User: ThiS, a thiamine biosynthesis protein from Burkholderiales, presents a site where exposed aromatic and aliphatic side chains lie among many charged ones. How can an antibody Fv cover such a surface and make up for the water it strips from those charges?

Target: MRVIVNQIAKEVSDGSTIDDVLLLIDAKPPFAVAINYEFVPKTRHAEEVLREGDEMEVISPVTGG

Starting Fv: VH: EVQLQESGTELVKPGASVKISCKASGYTFTGYYMHWVKQRPEQGLEWIGYINPYDGYTKYNEKFKVKATLTADQSSSTAYMQLNSLTSEDSAVYFCKRSDKRSEGGDYWGQGTTLTVSS VL: DIELTQSPSSLSASLGGKVTITCKASQDVIIFLGWYQHKPGKGPRLLIHYANRLRPGIPSRFRGSGSGRDYSFSISNLEGGDIATYYCLQNFNSPTFGGGTKLEIK

Here is the predicted structure of the unmutated complex.
């Protein structure tokens, strides 16, 4: 399926969770995650299944540094 | 076209319960969170909670955690909000709102359900 | 719950002018802060999300900025159609709205 991660399209397996995509992009803590402009707490990352066309944003709380 | 059709105006007695519906059409219901918002003139807008219709996950504003119960029926593409133990403070307009995806550019709200709690 | 302190509660400005509204969160919301326009008889309209990202179709004279706990929103080149109440919204944890800012244009 196709999802958008930090504004870049990615092809991922159907049933992929937020955690699966974080691993794929080698995301490094600390970060916050949003799906379609909705914050998703870390406790949900293993359970939140992505859907076709979902927009995932991985946001660093500390910018510039 | 995306449409969110809410149930009609409700007049109910204190202490009762009401279940407000929001029927979605024109998009994949399970692909988007459904939010609920309360509007009163002097109180402005208050966010109640959302439901992920895909898996039934809910998140509530702490103020509404006991008052409201959010559910979704995938087969009818309908989200529901039940309000319990109604008081005059629950008299308001209640909106359902679909979450947004940037690629669609839509900000979709139901028409609102006016709830009046009166003896 | 995260409390949003929105200032000012009301504004009056001239056509073509500029206004600035601030929103201070009781804790860090990590740019999960949006701005809504609400006109009487209509549903609220989301203008900005992630603190500074305009939605498609929203004019660039609307701008947002900020991070952490401190956010601001501005409208340049004010038009009559901008008469509305504006709300900040945080959606980092249990979404909450600010108290609103009523904008009048004379």
């Amino acid at each position: 399926m196709r999802v958008i991660v930090n504004q870049i399209a990615k092809e991922v397996s159907d049933g992929s969770t937020i955690d699966d995509v974080l691993l794929l992009i080698d995301a490094k803590p600390p970060f916050a995650v949003a799906i379609n402009y909705e914050f998703v707490p870390k406790t949900r990352h293993a359970e939140e299944v992505l859907r076709e066309g979902d927009e995932m944003e991985v946001i660093s709380p500390v910018t510039g540094g | 076209e995306v449409q969110l059709q809410e149930s009609g105006t409700e007049l109910v007695k204190p202490g009762a319960s009401v279940k407000i519906s929001c029927k979605a059409s024109g998009y994949t219901f399970t692909g988007y969170y459904m939010h609920w918002v309360k509007q009163r003139p002097e109180q402005g807008l208050e966010w109640i909670g959302y439901i992920n219709p895909y898996d039934g996950y809910t998140k509530y504003n702490e103020k509404f955690k006991v008052k409201a119960t959010l559910t979704a029926d995938q087969s009818s593409s309908t989200a529901y909000m039940q309000l319990n133990s109604l008081t005059s403070e629950d008299s308001a307009v209640y909106f359902c709102k679909r979450s947004d995806k940037r690629s669609e550019g839509g900000d979709y709200w139901g028409q609102g359900t006016t709830l009046t709690v009166s003896s | 719950d995260i409390e949003l302190t929105q200032s000012p509660s009301s504004l009056s400005a001239s056509l073509g002018g500029k206004v600035t509204i601030t929103c201070k969160a009781s804790q860090d919301v990590i740019i999960f802060l949006g701005w809504y326009q609400h006109k009487p008889g209509k549903g609220p309209r989301l203008l900005i999300h992630y603190a500074n990202r305009l939605r498609p179709g929203i004019p660039s004279r609307f701008r947002g900025s900020g991070s952490g706990r401190d956010y601001s929103f501005s409208i340049s080149n004010l038009e009559g159609g901008d008469i509305a109440t504006y709300y900040c919204l945080q959606n980092f944890n249990s979404p909450t709205f600010g108290g609103g800012t009523k904008l009048e244009i004379k």

Reply: That depends on how each side chain meets its neighbours. The structures and binding changes here are all computed, and none is confirmed by measurement. Binder residues are marked HC for the heavy chain or LC for the light chain, and unmarked residues belong to the target. Numbering runs sequentially along each chain and follows no antibody scheme. The parent is the best design so far.

User: What happens to affinity when HC R102P, LC Y50F and LC N93H are introduced?

Reply: Predicted affinity rises, and this design becomes the parent. In CDR-H3, HC Pro102 gives up the arginine's backbone hydrogen bonds to target Tyr37 and Glu55, but rests against both and also Asn36. In CDR-L2, LC Phe50 loses a hydrogen bond to the Tyr37 backbone, keeps its packing with Ala34, Tyr37 and Glu57, and adds Ile59. LC position 93 makes no lasting contact either way. A stiffer loop and a less polar ring may help, though their effects cannot be separated.

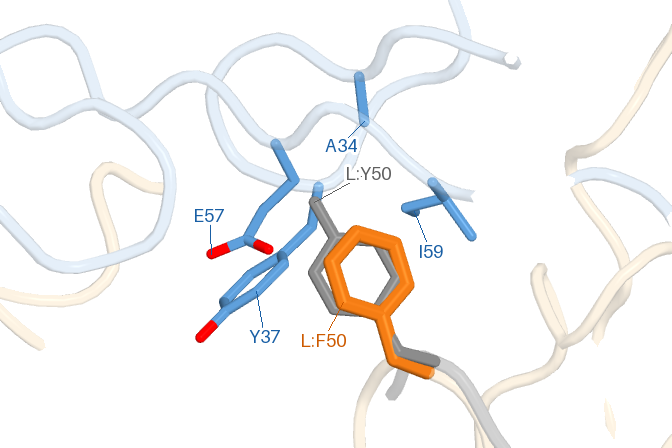
LC Y50F beside target Ala34, Tyr37, Glu57 and Ile59, with the old side chain gray, the new one orange and target residues blue. The close-ups each come from a single predicted structure, whose polar contacts are dashed; the text goes by what most predictions agree on, which may be fewer bonds.

User: If LC R53S and LC F92Y were made, would binding suffer?

Reply: No, it is predicted to hold about steady, and the parent stays. LC Ser53 loses the CDR-L2 salt bridge to Glu57, while LC Tyr92 in CDR-L3 lies against Phe39 as the phenylalanine does. The bridge may be worth little, or the other mutation may offset its loss.

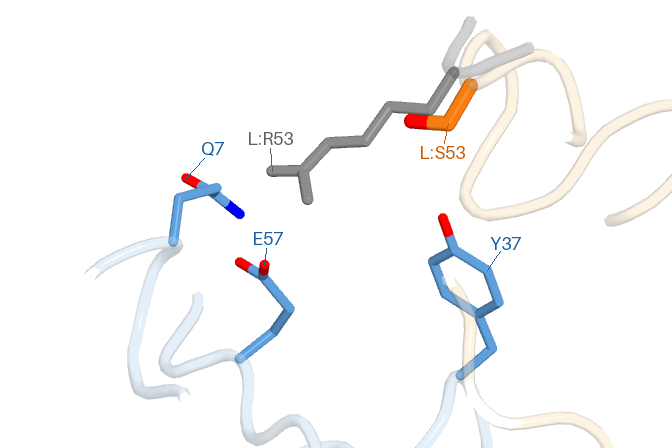
LC R53S near target Gln7, Tyr37 and Glu57.

User: HC T30E, LC I30F and LC F32Q: good idea or bad idea for binding?

Reply: Predicted binding drops, so the parent stays. HC Glu30 gains a backbone hydrogen bond to Arg51, and LC Phe30 still meets Pro61. But in CDR-L1, LC Phe32 covers Ala32, Ala34, Phe39 and Ile59, whereas glutamine keeps only Phe39. Uncovering that hydrophobic patch is a plausible cost, as is the loss of hydrogen bonds from HC Ser103 to Glu55.

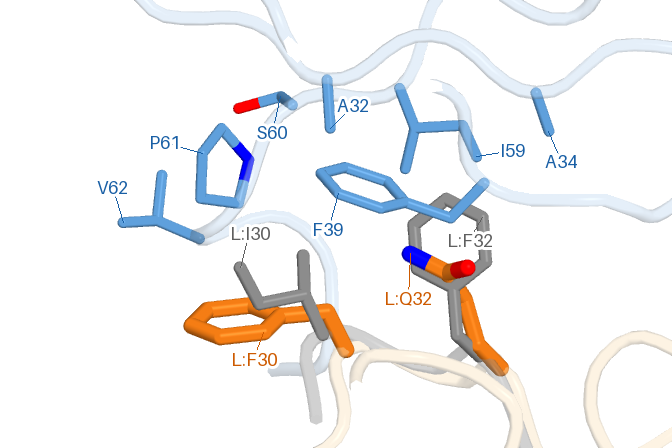
LC F32Q and LC I30F with target Ala32, Ala34, Phe39, Ile59 and Pro61.

User: How does affinity respond to HC Y33T with LC N91Q?

Reply: It falls in the prediction. In CDR-H1, HC Thr33 hydrogen-bonds to Arg51 but loses the tyrosine's contacts with Glu38 and Glu48. In CDR-L3, LC Gln91 lies against Tyr37 and Glu38 and pairs backbones with Phe39, yet lacks the asparagine's hydrogen bond to the Tyr37 backbone. HC Ser103 also lets go of Glu55. The new contacts apparently fail to repay the old.

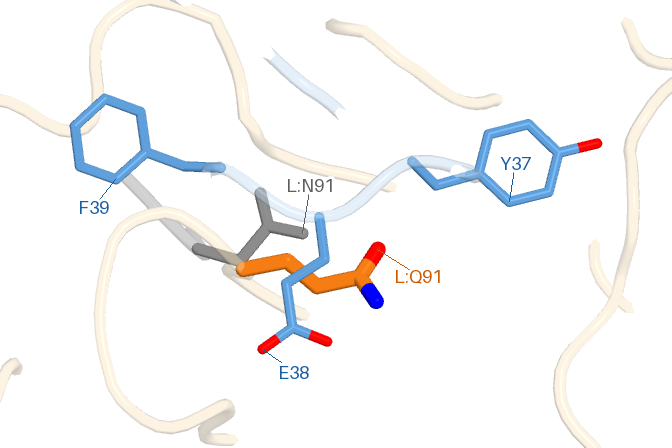
LC N91Q beside target Tyr37, Glu38 and Phe39.

User: Would binding suffer with HC Y33F, LC H49W and LC F50W?

Reply: Yes, it is predicted to suffer badly. HC Phe33 still sits against Glu38 and Glu48 but has no hydroxyl to bond with Glu48. LC Trp49, in the framework, keeps contact with Tyr37, while LC Trp50 loses Tyr37 and Ile59. Adjacent tryptophans may crowd each other, and a nonpolar ring offers carboxylates little in place of water.

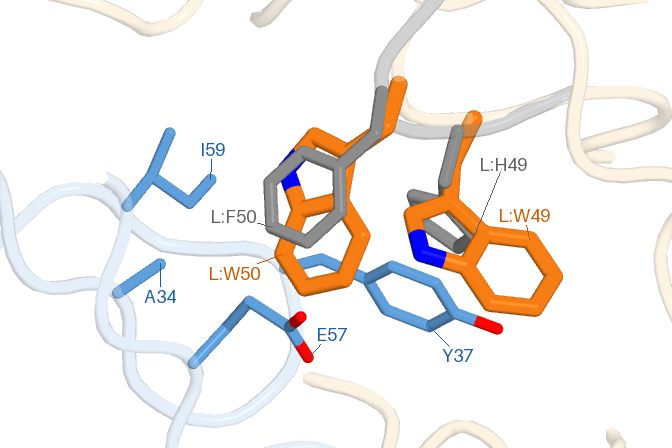
LC F50W and LC H49W with target Ala34, Tyr37, Glu57 and Ile59.

User: Is combining HC T30D, HC Y54M and HC Y57D a good idea or a bad one?

Reply: Predicted binding drops steeply. No reliable bound arrangement emerges, so the new contacts are unknown. In the parent's CDR-H2, HC Tyr54 rests on Val49 and Arg51, and HC Tyr57 on Arg44, while HC Thr30 only grazes Arg51. Removing both rings while adding negative charge toward an acidic target could explain the result.

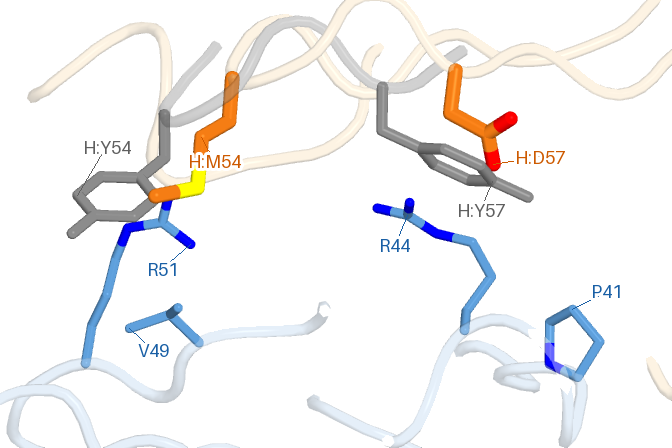
HC Y54M and HC Y57D with target Pro41, Arg44, Val49 and Arg51.

User: What do HC Y57W and LC N91L do to affinity?

Reply: Computed affinity falls. HC Trp57 keeps Arg44 and adds Pro41, but LC Leu91 only brushes Tyr37, Glu38 and Phe39. Its side chain cannot replace the asparagine's hydrogen bond to the Tyr37 backbone, which seems the likelier cost.

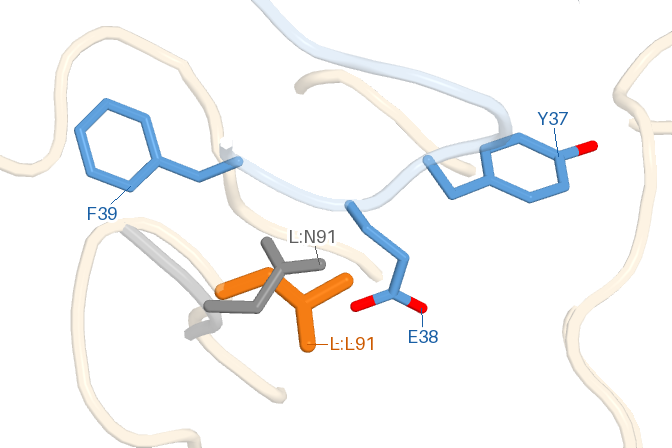
LC N91L beside target Tyr37, Glu38 and Phe39.

User: If HC D100R, LC F50Y and LC F92I were made, would binding suffer?

Reply: Yes, the predicted loss is large, with no dependable pose to explain it. In the parent, HC Asp100 grazes Asn36, LC Phe50 covers the patch around Ala34, and LC Phe92 meets Phe39. The starting design accommodates LC Tyr50, so that reversion alone seems an unlikely explanation.

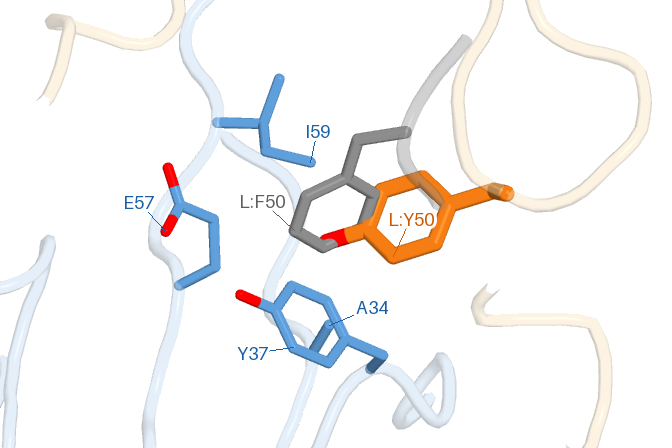
LC F50Y with target Ala34, Tyr37, Glu57 and Ile59.

User: HC P102F with LC D28A: good or bad for binding?

Reply: Bad, as modelled binding drops. HC Phe102 touches Tyr37 and makes a backbone hydrogen bond to Glu55, but loses the proline's packing against Asn36 and Glu55, and presumably its restraint on the loop. LC position 28 has no stable target contact before or after.

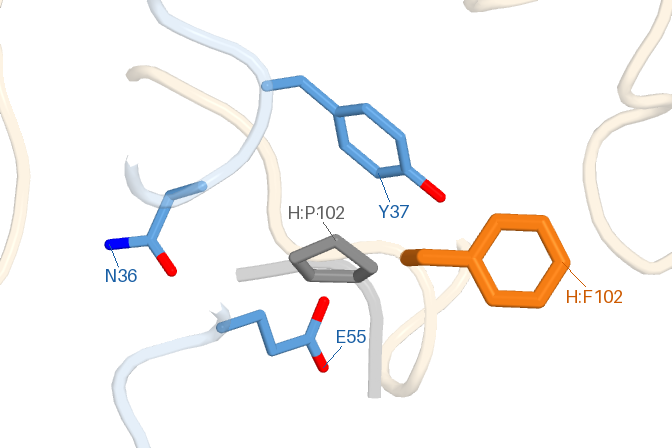
HC P102F beside target Asn36, Tyr37 and Glu55.

User: What happens to affinity with HC Y33N and HC S99Q?

Reply: Predicted affinity rises, making this the new parent. HC Asn33 trades the tyrosine's packing and its bond to Glu48 for hydrogen bonds to Glu38 and Arg51. In CDR-H3, where serine has no lasting contact, HC Gln99 reaches Asn36 and hydrogen-bonds to Glu38. Amides both donate and accept hydrogen bonds, which probably suits these mixed charges enough to outweigh the lost bonds between HC Ser103 and Glu55.

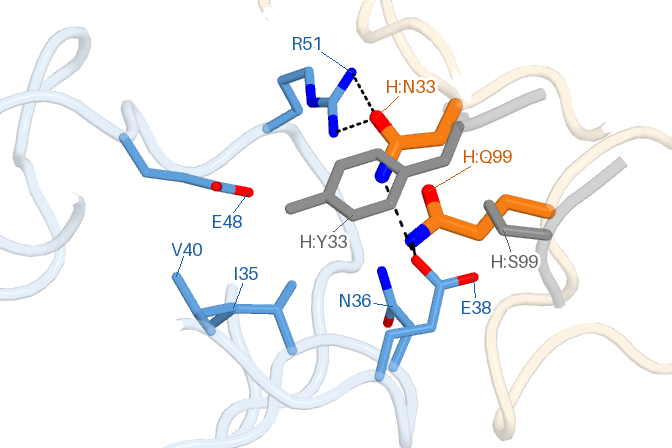
HC Y33N and HC S99Q with target Asn36, Glu38, Glu48 and Arg51.

User: Would HC N33Y with HC N52L hurt binding?

Reply: Yes, severely, by the prediction. HC Tyr33 regains Glu48 but loses the hydrogen bonds to Glu38 and Arg51. In CDR-H2, HC Leu52 forfeits the asparagine's bond to Arg51 and only skims Arg44 and Glu48. The bonds from HC Thr30 to Arg51 and HC Gln99 to Glu38 vanish too, suggesting an interdependent polar network.

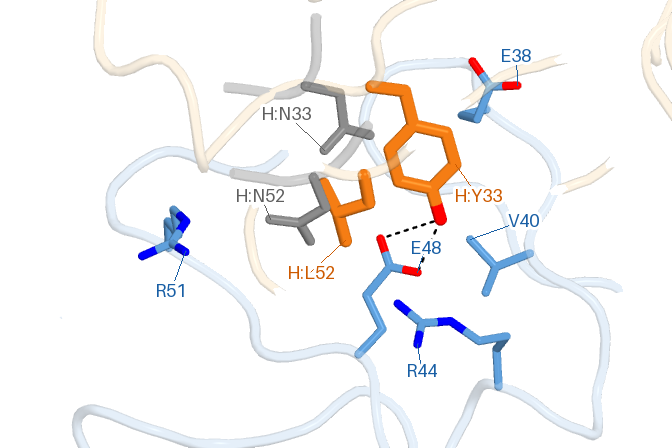
HC N33Y and HC N52L with target Glu38, Arg44, Glu48 and Arg51.

User: HC P102G and LC H49Y: good idea or bad idea?

Reply: Binding is expected to drop. LC Tyr49 keeps the histidine's contact with Tyr37. HC Gly102 makes a backbone hydrogen bond to Tyr37 but loses all the proline's packing, and its flexibility may make the loop costlier to order.

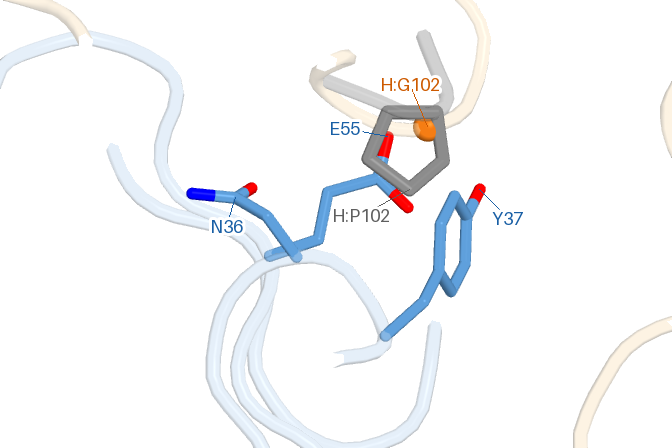
HC P102G beside target Asn36, Tyr37 and Glu55.

User: Where does affinity go with HC Y50A and HC Y57E?

Reply: Down, in the prediction. HC Ala50 loses a glancing contact with Glu38. HC Glu57 replaces ring packing on Arg44 with a salt bridge, but HC Asp55 loses its own bridge to that arginine, and the new carboxylate sits near Glu48. The design seems to swap one bridge for another while adding repulsion.

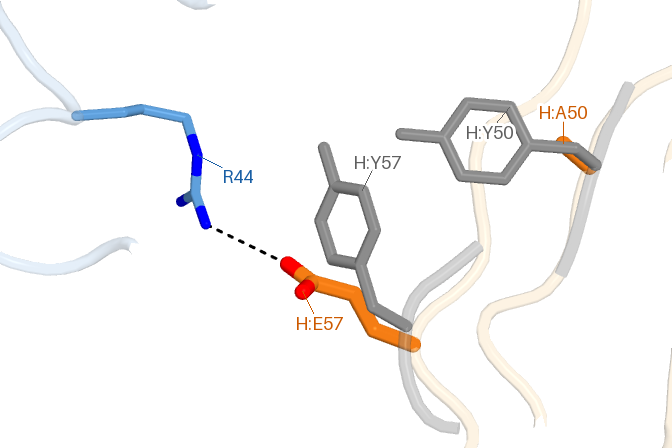
HC Y57E and HC Y50A with target Arg44, the old binder overlaid on the new pose.

User: If HC P53T and LC H49F were made, would binding suffer?

Reply: No, predicted binding improves, and this becomes the parent. HC position 53 in CDR-H2 only grazes Arg51 either way, and LC Phe49 meets Tyr37 as histidine does, so the direct contacts explain little. Elsewhere, HC Ser103 regains its bonds to Glu55 and the LC Leu33 backbone bonds to Tyr37, while HC Pro102 leaves Tyr37 and LC Phe32 leaves Ala32. The interface may be settling into a better fit.

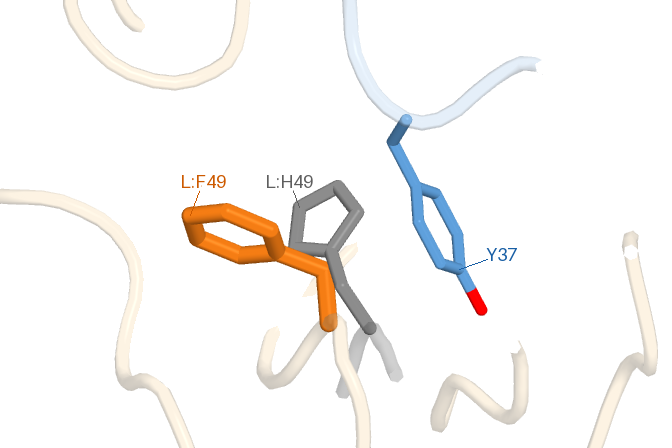
LC H49F beside target Tyr37.

User: Is HC Q99I with LC N91H good or bad for binding?

Reply: Bad, since computed binding drops. HC Ile99 touches Tyr37 but abandons Asn36 and the hydrogen bond to Glu38. LC His91 makes only faint contacts and loses the bond to the Tyr37 backbone, and the backbones of LC Leu33 and LC Gly34 release Tyr37 too. Either mutation could hurt by removing a well-placed amide.

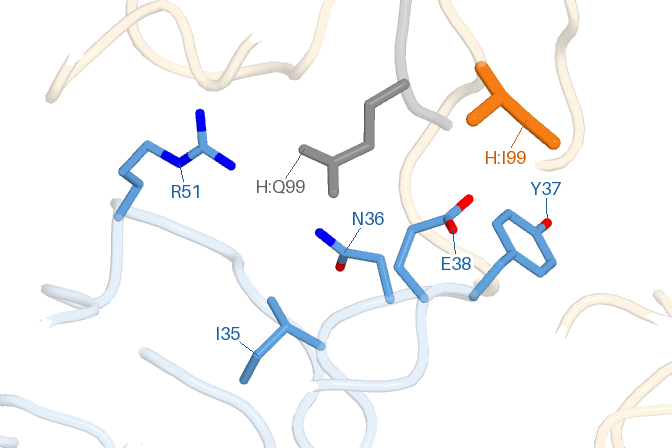
HC Q99I with target Asn36, Tyr37 and Glu38.

User: What happens to affinity when HC Y57Q and HC P102R are introduced?

Reply: Predicted affinity falls sharply. HC Gln57 scarcely reaches Arg44, where the tyrosine packs, and nearby HC Tyr54 loses Val49 and HC Asp55 its bridge to Arg44. HC Arg102 exchanges the proline's packing for contacts with Gln7 and Tyr37, a backbone bond to Glu55 and a salt bridge to Glu57. These apparently cannot compensate for a loosened CDR-H2 and a more flexible CDR-H3.

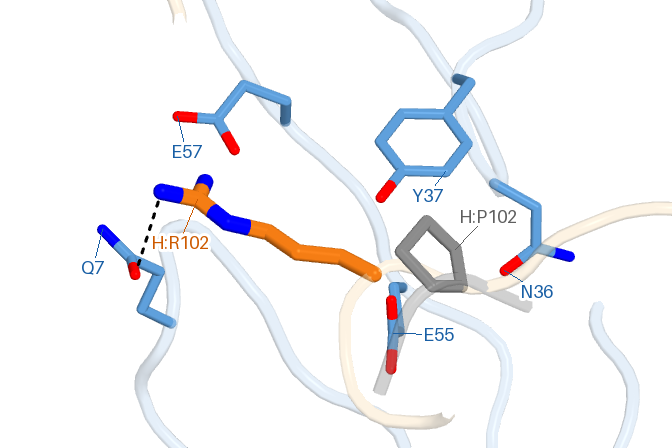
HC P102R with target Gln7, Asn36, Tyr37, Glu55 and Glu57.

User: Which design is best overall?

Reply: The one carrying HC Y33N, HC P53T, HC S99Q, HC R102P, LC H49F, LC Y50F and LC N93H. It is predicted to bind far better than the start, with a confidently modelled interface.

Final Fv: VH: EVQLQESGTELVKPGASVKISCKASGYTFTGYNMHWVKQRPEQGLEWIGYINTYDGYTKYNEKFKVKATLTADQSSSTAYMQLNSLTSEDSAVYFCKRQDKPSEGGDYWGQGTTLTVSS VL: DIELTQSPSSLSASLGGKVTITCKASQDVIIFLGWYQHKPGKGPRLLIFFANRLRPGIPSRFRGSGSGRDYSFSISNLEGGDIATYYCLQNFHSPTFGGGTKLEIK

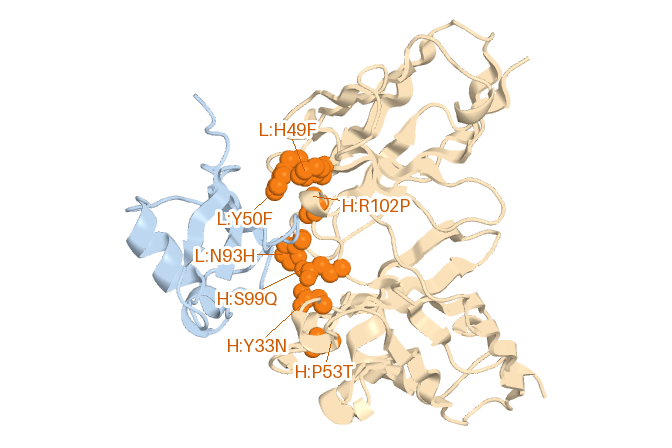
The whole final complex, with the target pale blue, the binder pale orange and side chains that differ from the start as orange spheres.

User: What does this target want from a binder?

Reply: Every design changes several residues, so individual preferences are inferences. The predictions favor phenylalanines at LC 32, 49, 50 and 92 over the patch formed by Ala34, Tyr37, Phe39 and Ile59, with tyrosine apparently tolerated at LC 92 and LC Asn91 bonding to the Tyr37 backbone. Around Glu38 and Arg51 they favor neutral amides: HC Asn33, HC Asn52 and HC Gln99. They also favor HC Tyr54 and HC Tyr57 against the target's arginines, and HC Pro102 beside Asn36 and Glu55. The best design keeps salt bridges from HC Asp55 to Arg44 and HC Lys101 to Asp54.

The predictions disfavor paired tryptophans beside Tyr37, hydrophobic replacements for the bonding amides, acids at HC 57 and loss of the HC 102 proline. A new contact has to be weighed against those it displaces.